A nanobody against the diversity-generating retroelement protein Avd

The surface that this nanobody covered was a helical face of Avd, a protein of bacterial diversity-generating retroelements. It mixed acidic side chains with aromatic rings and small aliphatic groups. All structures and all shifts in binding described here came from computation, and none from experiment.

The target sequence: MVELSRMEVRADDVIQYGYIAVKQFPKSEKFVLATRITDTMWELAALISSAIDAQYNSDKIKLMKEADRELRKLRIMVRNSMKLGFLPFKKYEHWSKLNDELGRMIGAWMRQISNRKG

The starting nanobody: QVQLVESGGGSVQAGGSLRLSCAASGYISSIIYMAWFRQAPGKGDERVAVILTDLDVANYADSVKGRFTISQDNAKNTVYLQMNSLKPEDTALYYCASASRGLSRRSFDNWGQGTQVTVSS

This is the structural model for those sequences.
Amino acid sequence: MVELSRMEVRADDVIQYGYIAVKQFPKSEKFVLATRITDTMWELAALISSAIDAQYNSDKIKLMKEADRELRKLRIMVRNSMKLGFLPFKKYEHWSKLNDELGRMIGAWMRQISNRKG
Amino acid sequence: QVQLVESGGGSVQAGGSLRLSCAASGYISSIIYMAWFRQAPGKGDERVAVILTDLDVANYADSVKGRFTISQDNAKNTVYLQMNSLKPEDTALYYCASASRGLSRRSFDNWGQGTQVTVSS
């Protein structure tokens, strides 16, 4: 219940930190990897907001499953940004912490909605 | 606390352009996102563009990508929507909105009155 506002704030944090992080990418990667990362962050946030706004729990769960898939894509790109040398380990570590916390909130919310009995 | 006033709506032929403006006043330091929404008759709201004001970065609905551009002028506390290559399906009431956190519709806590855009074929 209280988790919805925290989850939205964490999604804001992911986007804001993500833009800070990709600013330091090589110029060539700003048109490719950075764009894919930023598109994924916006889609993740849009899915979360749509799930919050949805009327029925079945729609909320469907949208949150999609958000979880987008978050997995984001984790892969963030890890590879560090492995390719575009992102220093300290920034990778902080961004990963934000992503992991958001993932736990998504999972907890889906479990909470799934456990509702009439 | 935050007041939003839209202007720039009107009628154009398909293929034309319009620029909407949204002047913000009041407690504008609380704003994280500014967005343009539209509502066509018999449809729900669609967020067509959003700008993260502190970082000056934007995101768009698929329906308007490449045609619409959201921008801001911090000296005037004004956000713009440049709409190019307009189509009849862009006909809608366009609303400016602001959010201090999150992107859900309920997180947009300040809204303008809207400005009508009509695109004729």

Residues were numbered sequentially along each chain, with no antibody numbering scheme. In the starting model, the binder's CDR3 loop lay along target Glu8, Val9, Asp12, Trp42, Ser49, Ile52 and Asp53. CDR2 covered target Gln16, Tyr19 and Trp42, and CDR1 reached Asp12 and Trp42. A script chose the mutations, and each variant was built on the running best and compared with it.

Variant 1. Binder Tyr33 to Asp in CDR1, with Arg101 to Pro in CDR3, made predicted affinity fall steeply. Tyr33 had hydrogen-bonded to target Asp12 and packed against it and Trp42, while Arg101 had rested on target Val9. The variant could not be placed with confidence. Aspartate would bring a negative charge near Asp12, and proline would constrain the loop, so either could have been responsible.

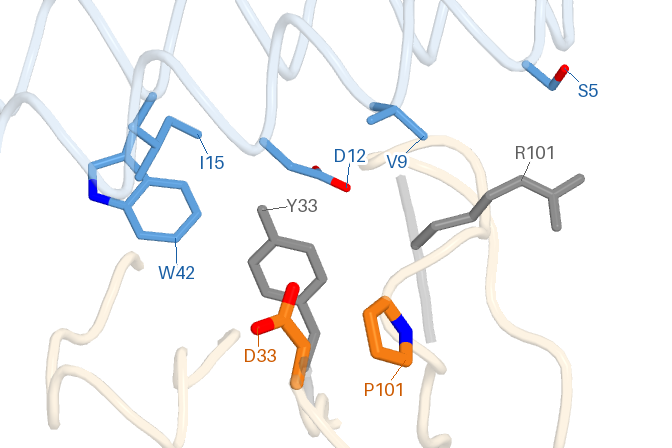
Tyr33 to Asp and Arg101 to Pro, laid onto the earlier pose near target Val9, Asp12 and Trp42, with old side chains gray, new ones orange and target residues blue. In every panel, a dashed line is a polar contact in that particular model; the description keeps to bonds found in a majority of the models.

Variant 2. With binder Ile32 to Gln in CDR1 and Val50 to Thr in CDR2, the modelled interface deteriorated badly. Ile32 had only grazed target Gln16, whereas Val50 had packed against target Trp42. No reliable binding geometry emerged. Threonine resembles valine in shape but trades a methyl for a hydroxyl, which may have suited the ring poorly; the glutamine's share was unknown.

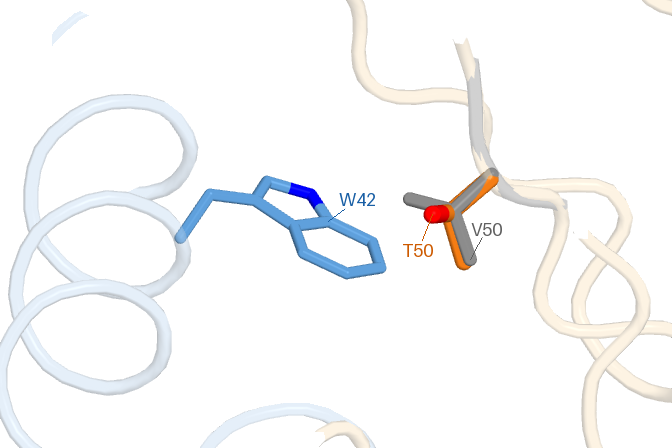
Val50 to Thr, laid onto the earlier pose beside target Trp42.

Variant 3. Binder Leu103 to His and Ser107 to Val, both in CDR3, were together predicted to be strongly deleterious. Leu103 had packed on target Trp42 and hydrogen-bonded through its backbone to target Glu8, which Ser107 also bonded. The new complex was too uncertain to read. Valine has no hydroxyl to offer Glu8, and histidine is more polar than leucine, so both were plausible causes.

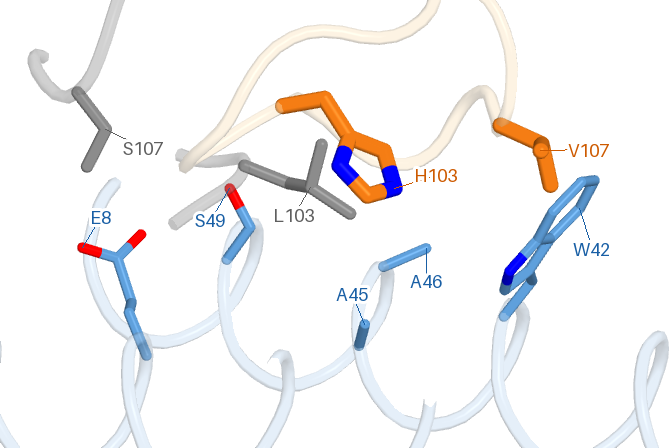
Leu103 to His and Ser107 to Val, with target Glu8, Trp42 and Ser49.

Variant 4. Binder Gly102 to Lys and Arg106 to Ala, also in CDR3, left the nanobody far less likely to bind, by the model. The backbone of Gly102 had bonded to target Asp12, and Arg106 had leaned on target Ile52. No dependable pose remained. Lysine might have been expected to suit this acidic patch, but it may not have fitted where glycine sat, and alanine gave up arginine's reach.

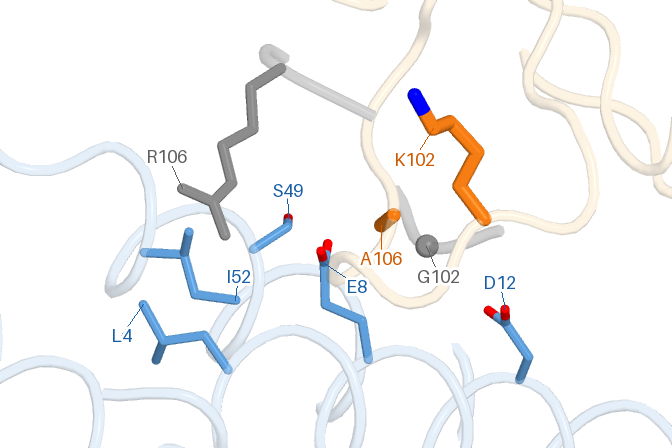
Gly102 to Lys and Arg106 to Ala, laid onto the earlier pose near target Glu8, Asp12 and Ile52.

Variant 5. For binder Arg101 to Lys with Leu103 to Asn, predicted affinity fell sharply. The original CDR3 pair had packed on target Val9 and Trp42, respectively, and the model found no convincing placement for the new one. Lysine kept the positive charge, while asparagine put a polar amide where hydrocarbon had met the tryptophan. That made asparagine the likelier suspect, though it was not tested alone.

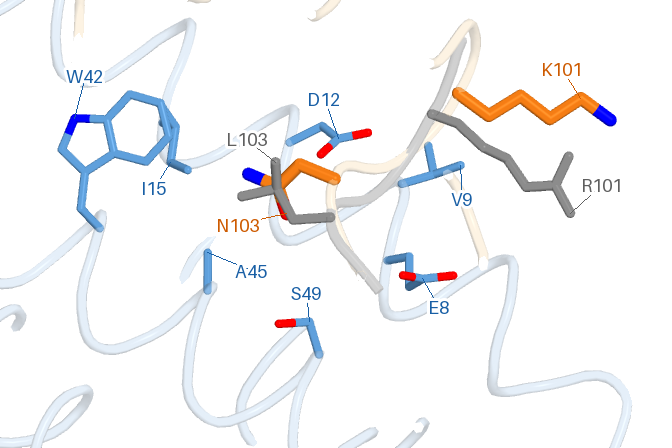
Arg101 to Lys and Leu103 to Asn, laid onto the earlier pose near target Glu8, Val9 and Trp42.

Variant 6. Binder Tyr33 to Phe and Val50 to Ile caused the modelled interface to deteriorate severely. Both original residues had touched target Trp42, and the variant had no trustworthy pose. Phenylalanine lacks the hydroxyl for a hydrogen bond to target Asp12, and isoleucine adds a carbon beside the tryptophan. Either chemically modest change might have upset a close fit.

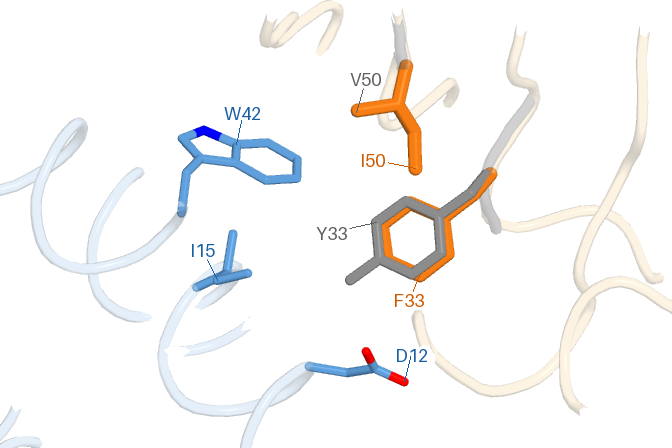
Tyr33 to Phe and Val50 to Ile, laid onto the earlier pose with target Asp12, Ile15 and Trp42.

Variant 7. Binder Ile32 to Ser in CDR1, with Ser104 to Asn in CDR3, was predicted to be highly deleterious. Ile32 had been marginal at the interface, but Ser104 had bonded to target Glu8 through both backbone and side chain while fitting against target Ser49 and Ile52. The variant's position was unresolved. Asparagine may have been too large there, or Ile32 may have helped shape its own loop.

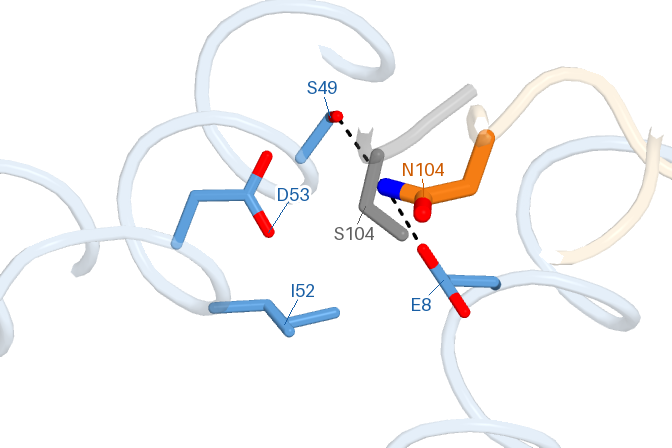
Ser104 to Asn, with target Glu8, Ser49, Ile52 and Asp53.

Variant 8. With binder Leu55 to Phe in CDR2, predicted affinity rose. Leucine had packed against target Gln16 and Tyr19; phenylalanine kept those contacts and also reached target Ile20. The broader ring probably covered more of this partly hydrophobic stretch of helix. As the only mutation it could take the credit, and the variant became the running best.

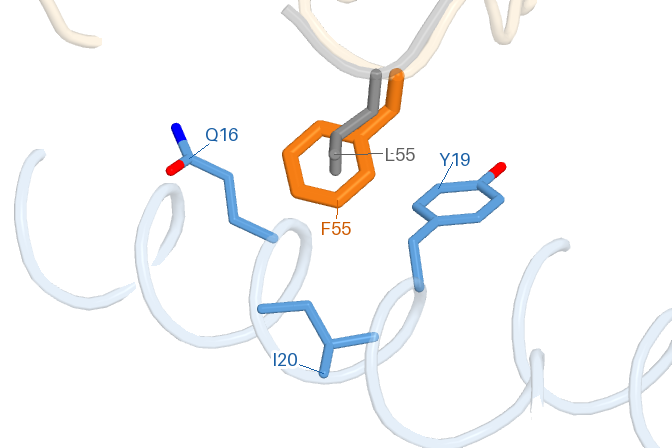
Leu55 to Phe, with target Gln16, Tyr19 and Ile20.

Variant 9. Binder Asn59 to Leu in CDR2 made the nanobody much less likely to bind, by the model. Asparagine had packed against target Trp42, and with leucine no credible pose was found. A hydrophobic group beside tryptophan would ordinarily seem reasonable, so the old contact did not explain the result. Perhaps the position needed a polar group or a flatter shape.

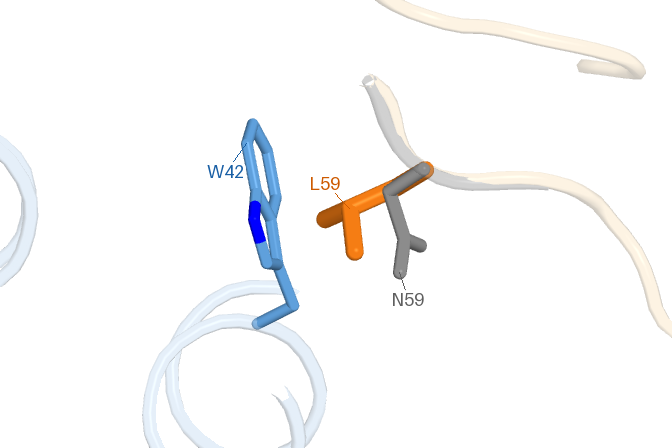
Asn59 to Leu, laid onto the earlier pose beside target Trp42.

Variant 10. Binder Leu103 to Lys and Arg106 to Asp in CDR3 brought a large fall in predicted affinity. Leu103 had lain against target Trp42, while Arg106 by now only brushed target Leu4, Ile52 and Asp53. The model could not settle on a complex. Lysine put a charge into a nonpolar contact, and aspartate added an acid near target Asp53; either could have been costly.

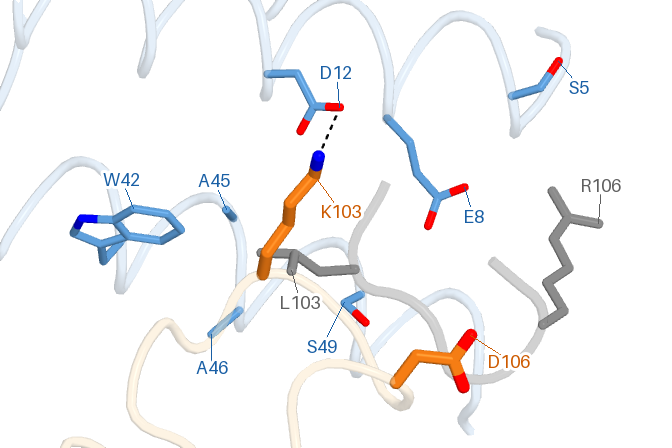
Leu103 to Lys and Arg106 to Asp, with target Glu8, Asp12, Trp42 and Ser49.

Variant 11. Binder Gly102 to Gln in CDR3 was predicted to be severely deleterious. Glycine's backbone had bonded to target Asp12, and the variant gave no well-defined pose. Since this mutation stood alone, it strengthened the suspicion raised by the earlier lysine. The loop probably needed either the close approach or the unusual backbone angles that glycine allows.

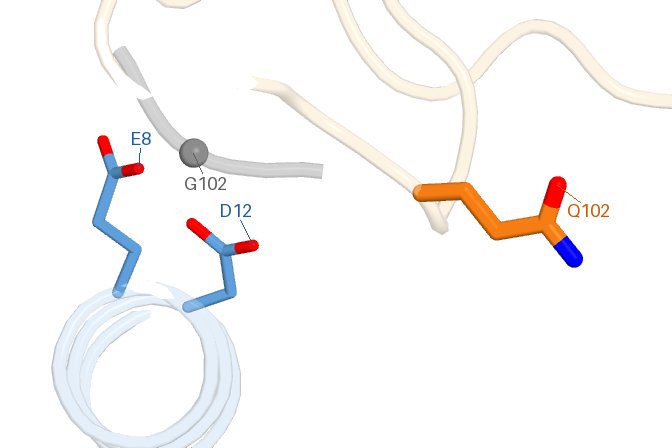
Gly102 to Gln, laid onto the earlier pose near target Glu8 and Asp12.

Variant 12. After binder Leu52 to Arg and Val57 to Ala, both in CDR2, the modelled interface deteriorated. Leu52 had packed on target Gln16 and Trp42. Arginine kept the tryptophan contact and bonded to the backbone of target Asp12, but lost Gln16. Alanine still touched target Tyr19, as valine had. The new bond apparently did not repay the lost packing or the cost of confining a charge, and the pair was dropped.

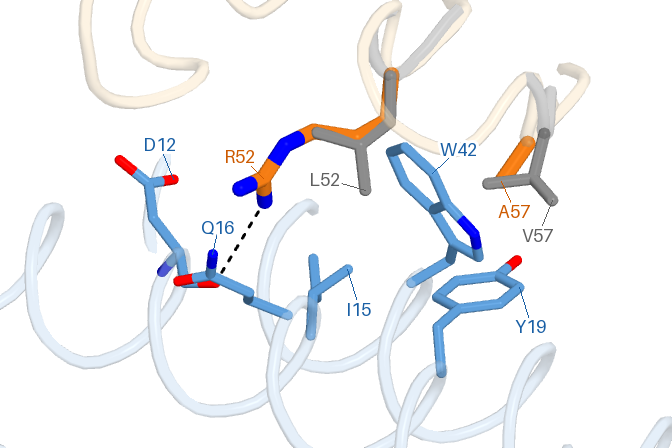
Leu52 to Arg and Val57 to Ala, with target Asp12, Gln16, Tyr19 and Trp42.

Variant 13. Binder Leu52 to Phe made predicted affinity fall a long way. Leucine had sat between target Gln16 and Trp42, and phenylalanine yielded no pose that could be trusted. The space probably suited a medium-sized side chain: flexible arginine had found a way to lie there, whereas a rigid ring may have been unable to.

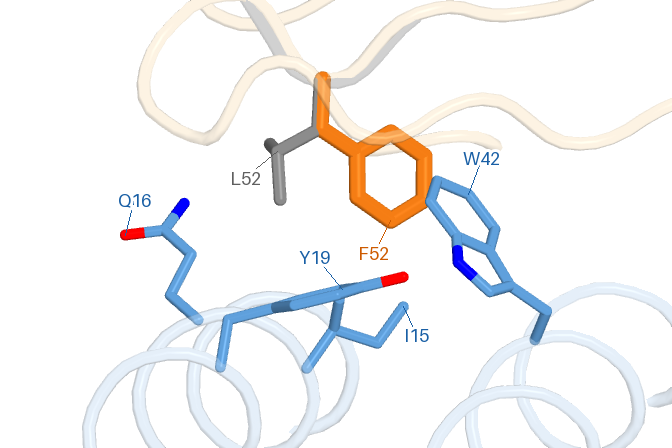
Leu52 to Phe, laid onto the earlier pose among target Ile15, Gln16, Tyr19 and Trp42.

Variant 14. With binder Val57 to Ala and Asn59 to Tyr in CDR2, the modelled interface improved. Alanine retained valine's contact with target Tyr19. Tyrosine kept asparagine's packing on target Trp42, extended to Ala46 and hydrogen-bonded to Glu43. Unlike leucine at this position, it offered a flat ring with a polar tip. That suggested tyrosine drove the gain, although it was never tested alone. Both mutations entered the running best.

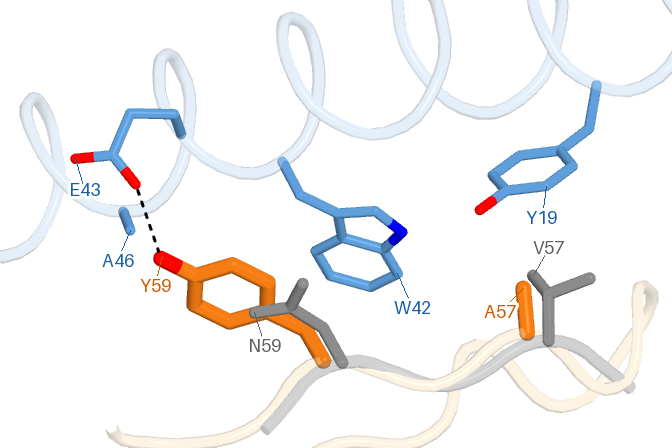
Val57 to Ala and Asn59 to Tyr, with target Tyr19, Trp42, Glu43 and Ala46.

Variant 15. Binder Leu103 to Arg in CDR3 left the design far less likely to bind, by the model. In the running best, leucine packed against target Trp42 and Ala45, with its backbone bonded to Glu8. Arginine produced no convincing complex. This single mutation suggested that a long, charged side chain did not suit that nonpolar spot, despite the acids nearby.

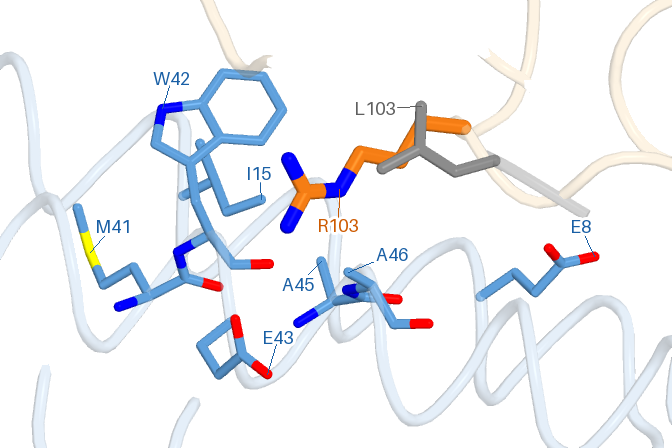
Leu103 to Arg, laid onto the earlier pose near target Glu8, Trp42, Glu43 and Ala45.

Variant 16. Binder Asp54 to Lys in CDR2, with Ala99 to Ser in CDR3, was predicted to be beneficial. Neither original residue had touched the target consistently. Afterwards lysine just grazed target Gln16, and serine still made no lasting contact, so the contacts explained little. Exchanging an acid for a base may have suited this acidic face, or serine may have steadied its loop. Both were carried into the running best.

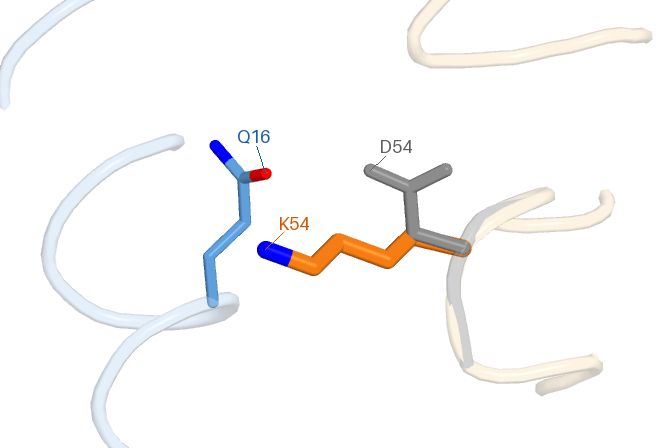
Asp54 to Lys, with target Gln16.

Variant 17. Under binder Leu103 to Pro in CDR3, the modelled interface deteriorated greatly. Proline packed on target Asp12 and Trp42, but lost leucine's contact with Ala45 and its backbone bond to Glu8, as expected of a residue with no amide hydrogen. Binder Arg106 gained packing and a salt bridge with Glu8. However, binder Leu52 left target Trp42, Phe55 left target Gln16, and framework Arg47 lost a hydrogen bond to target Ser49. The disturbance seemed to spread well beyond the loop.

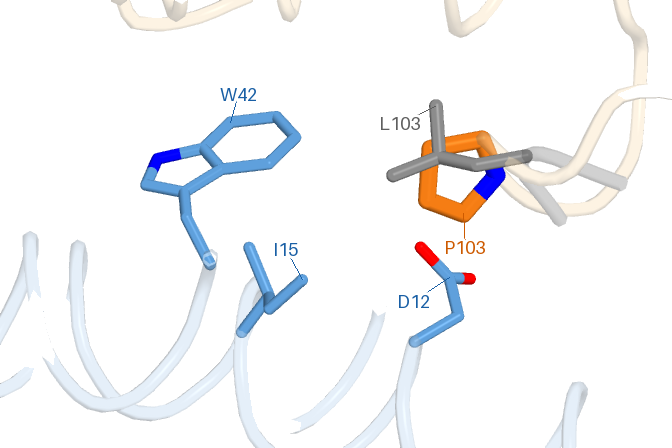
Leu103 to Pro, with the old binder laid onto the new pose near target Asp12, Ile15 and Trp42.

The best design overall was variant 16, carrying Asp54 to Lys, Leu55 to Phe, Val57 to Ala, Asn59 to Tyr and Ala99 to Ser. Its predicted affinity was far above that of the start, and its interface was modelled with confidence.

The final sequence: QVQLVESGGGSVQAGGSLRLSCAASGYISSIIYMAWFRQAPGKGDERVAVILTKFDAAYYADSVKGRFTISQDNAKNTVYLQMNSLKPEDTALYYCASSSRGLSRRSFDNWGQGTQVTVSS

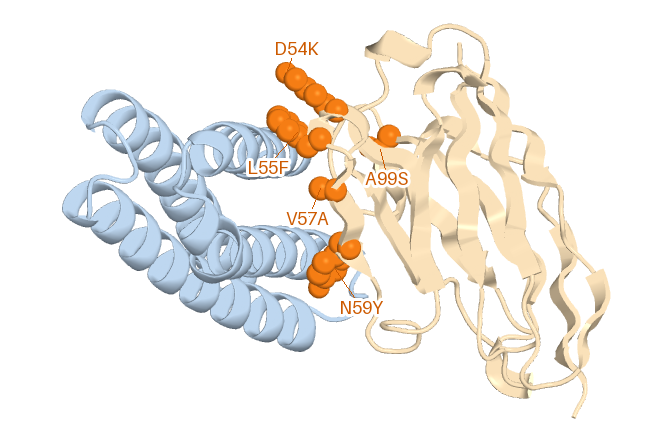
The whole final complex, with the target pale blue, the binder pale orange and side chains that differ from the start as orange spheres.

On this target, the predictions favored preserving the CDR3 stretch that hydrogen-bonded to the acids Glu8, Asp12 and Asp53, largely through its backbone. That meant glycine at binder position 102 and leucine at 103, the latter resting on target Trp42 and Ala45. Binder Ser104 and Ser107 supplied small hydroxyl side chains for Glu8, while Tyr33 and Val50 flanked Trp42, with Tyr33 also bonding to Asp12. The case for keeping these four was less direct, since they were changed only in pairs.

The room for predicted gains lay mainly in CDR2: an aromatic ring at binder position 55 over target Tyr19 and Ile20, and probably tyrosine at 59, reaching target Glu43 and Ala46. Position 52 did best as leucine, and alanine sufficed at 57. The models argued against adding a side chain at 102, against charge or proline at 103, against a rigid ring at 52 and against leucine at 59. They favored an undisturbed fit around Trp42 and the acids, with added coverage at its margins.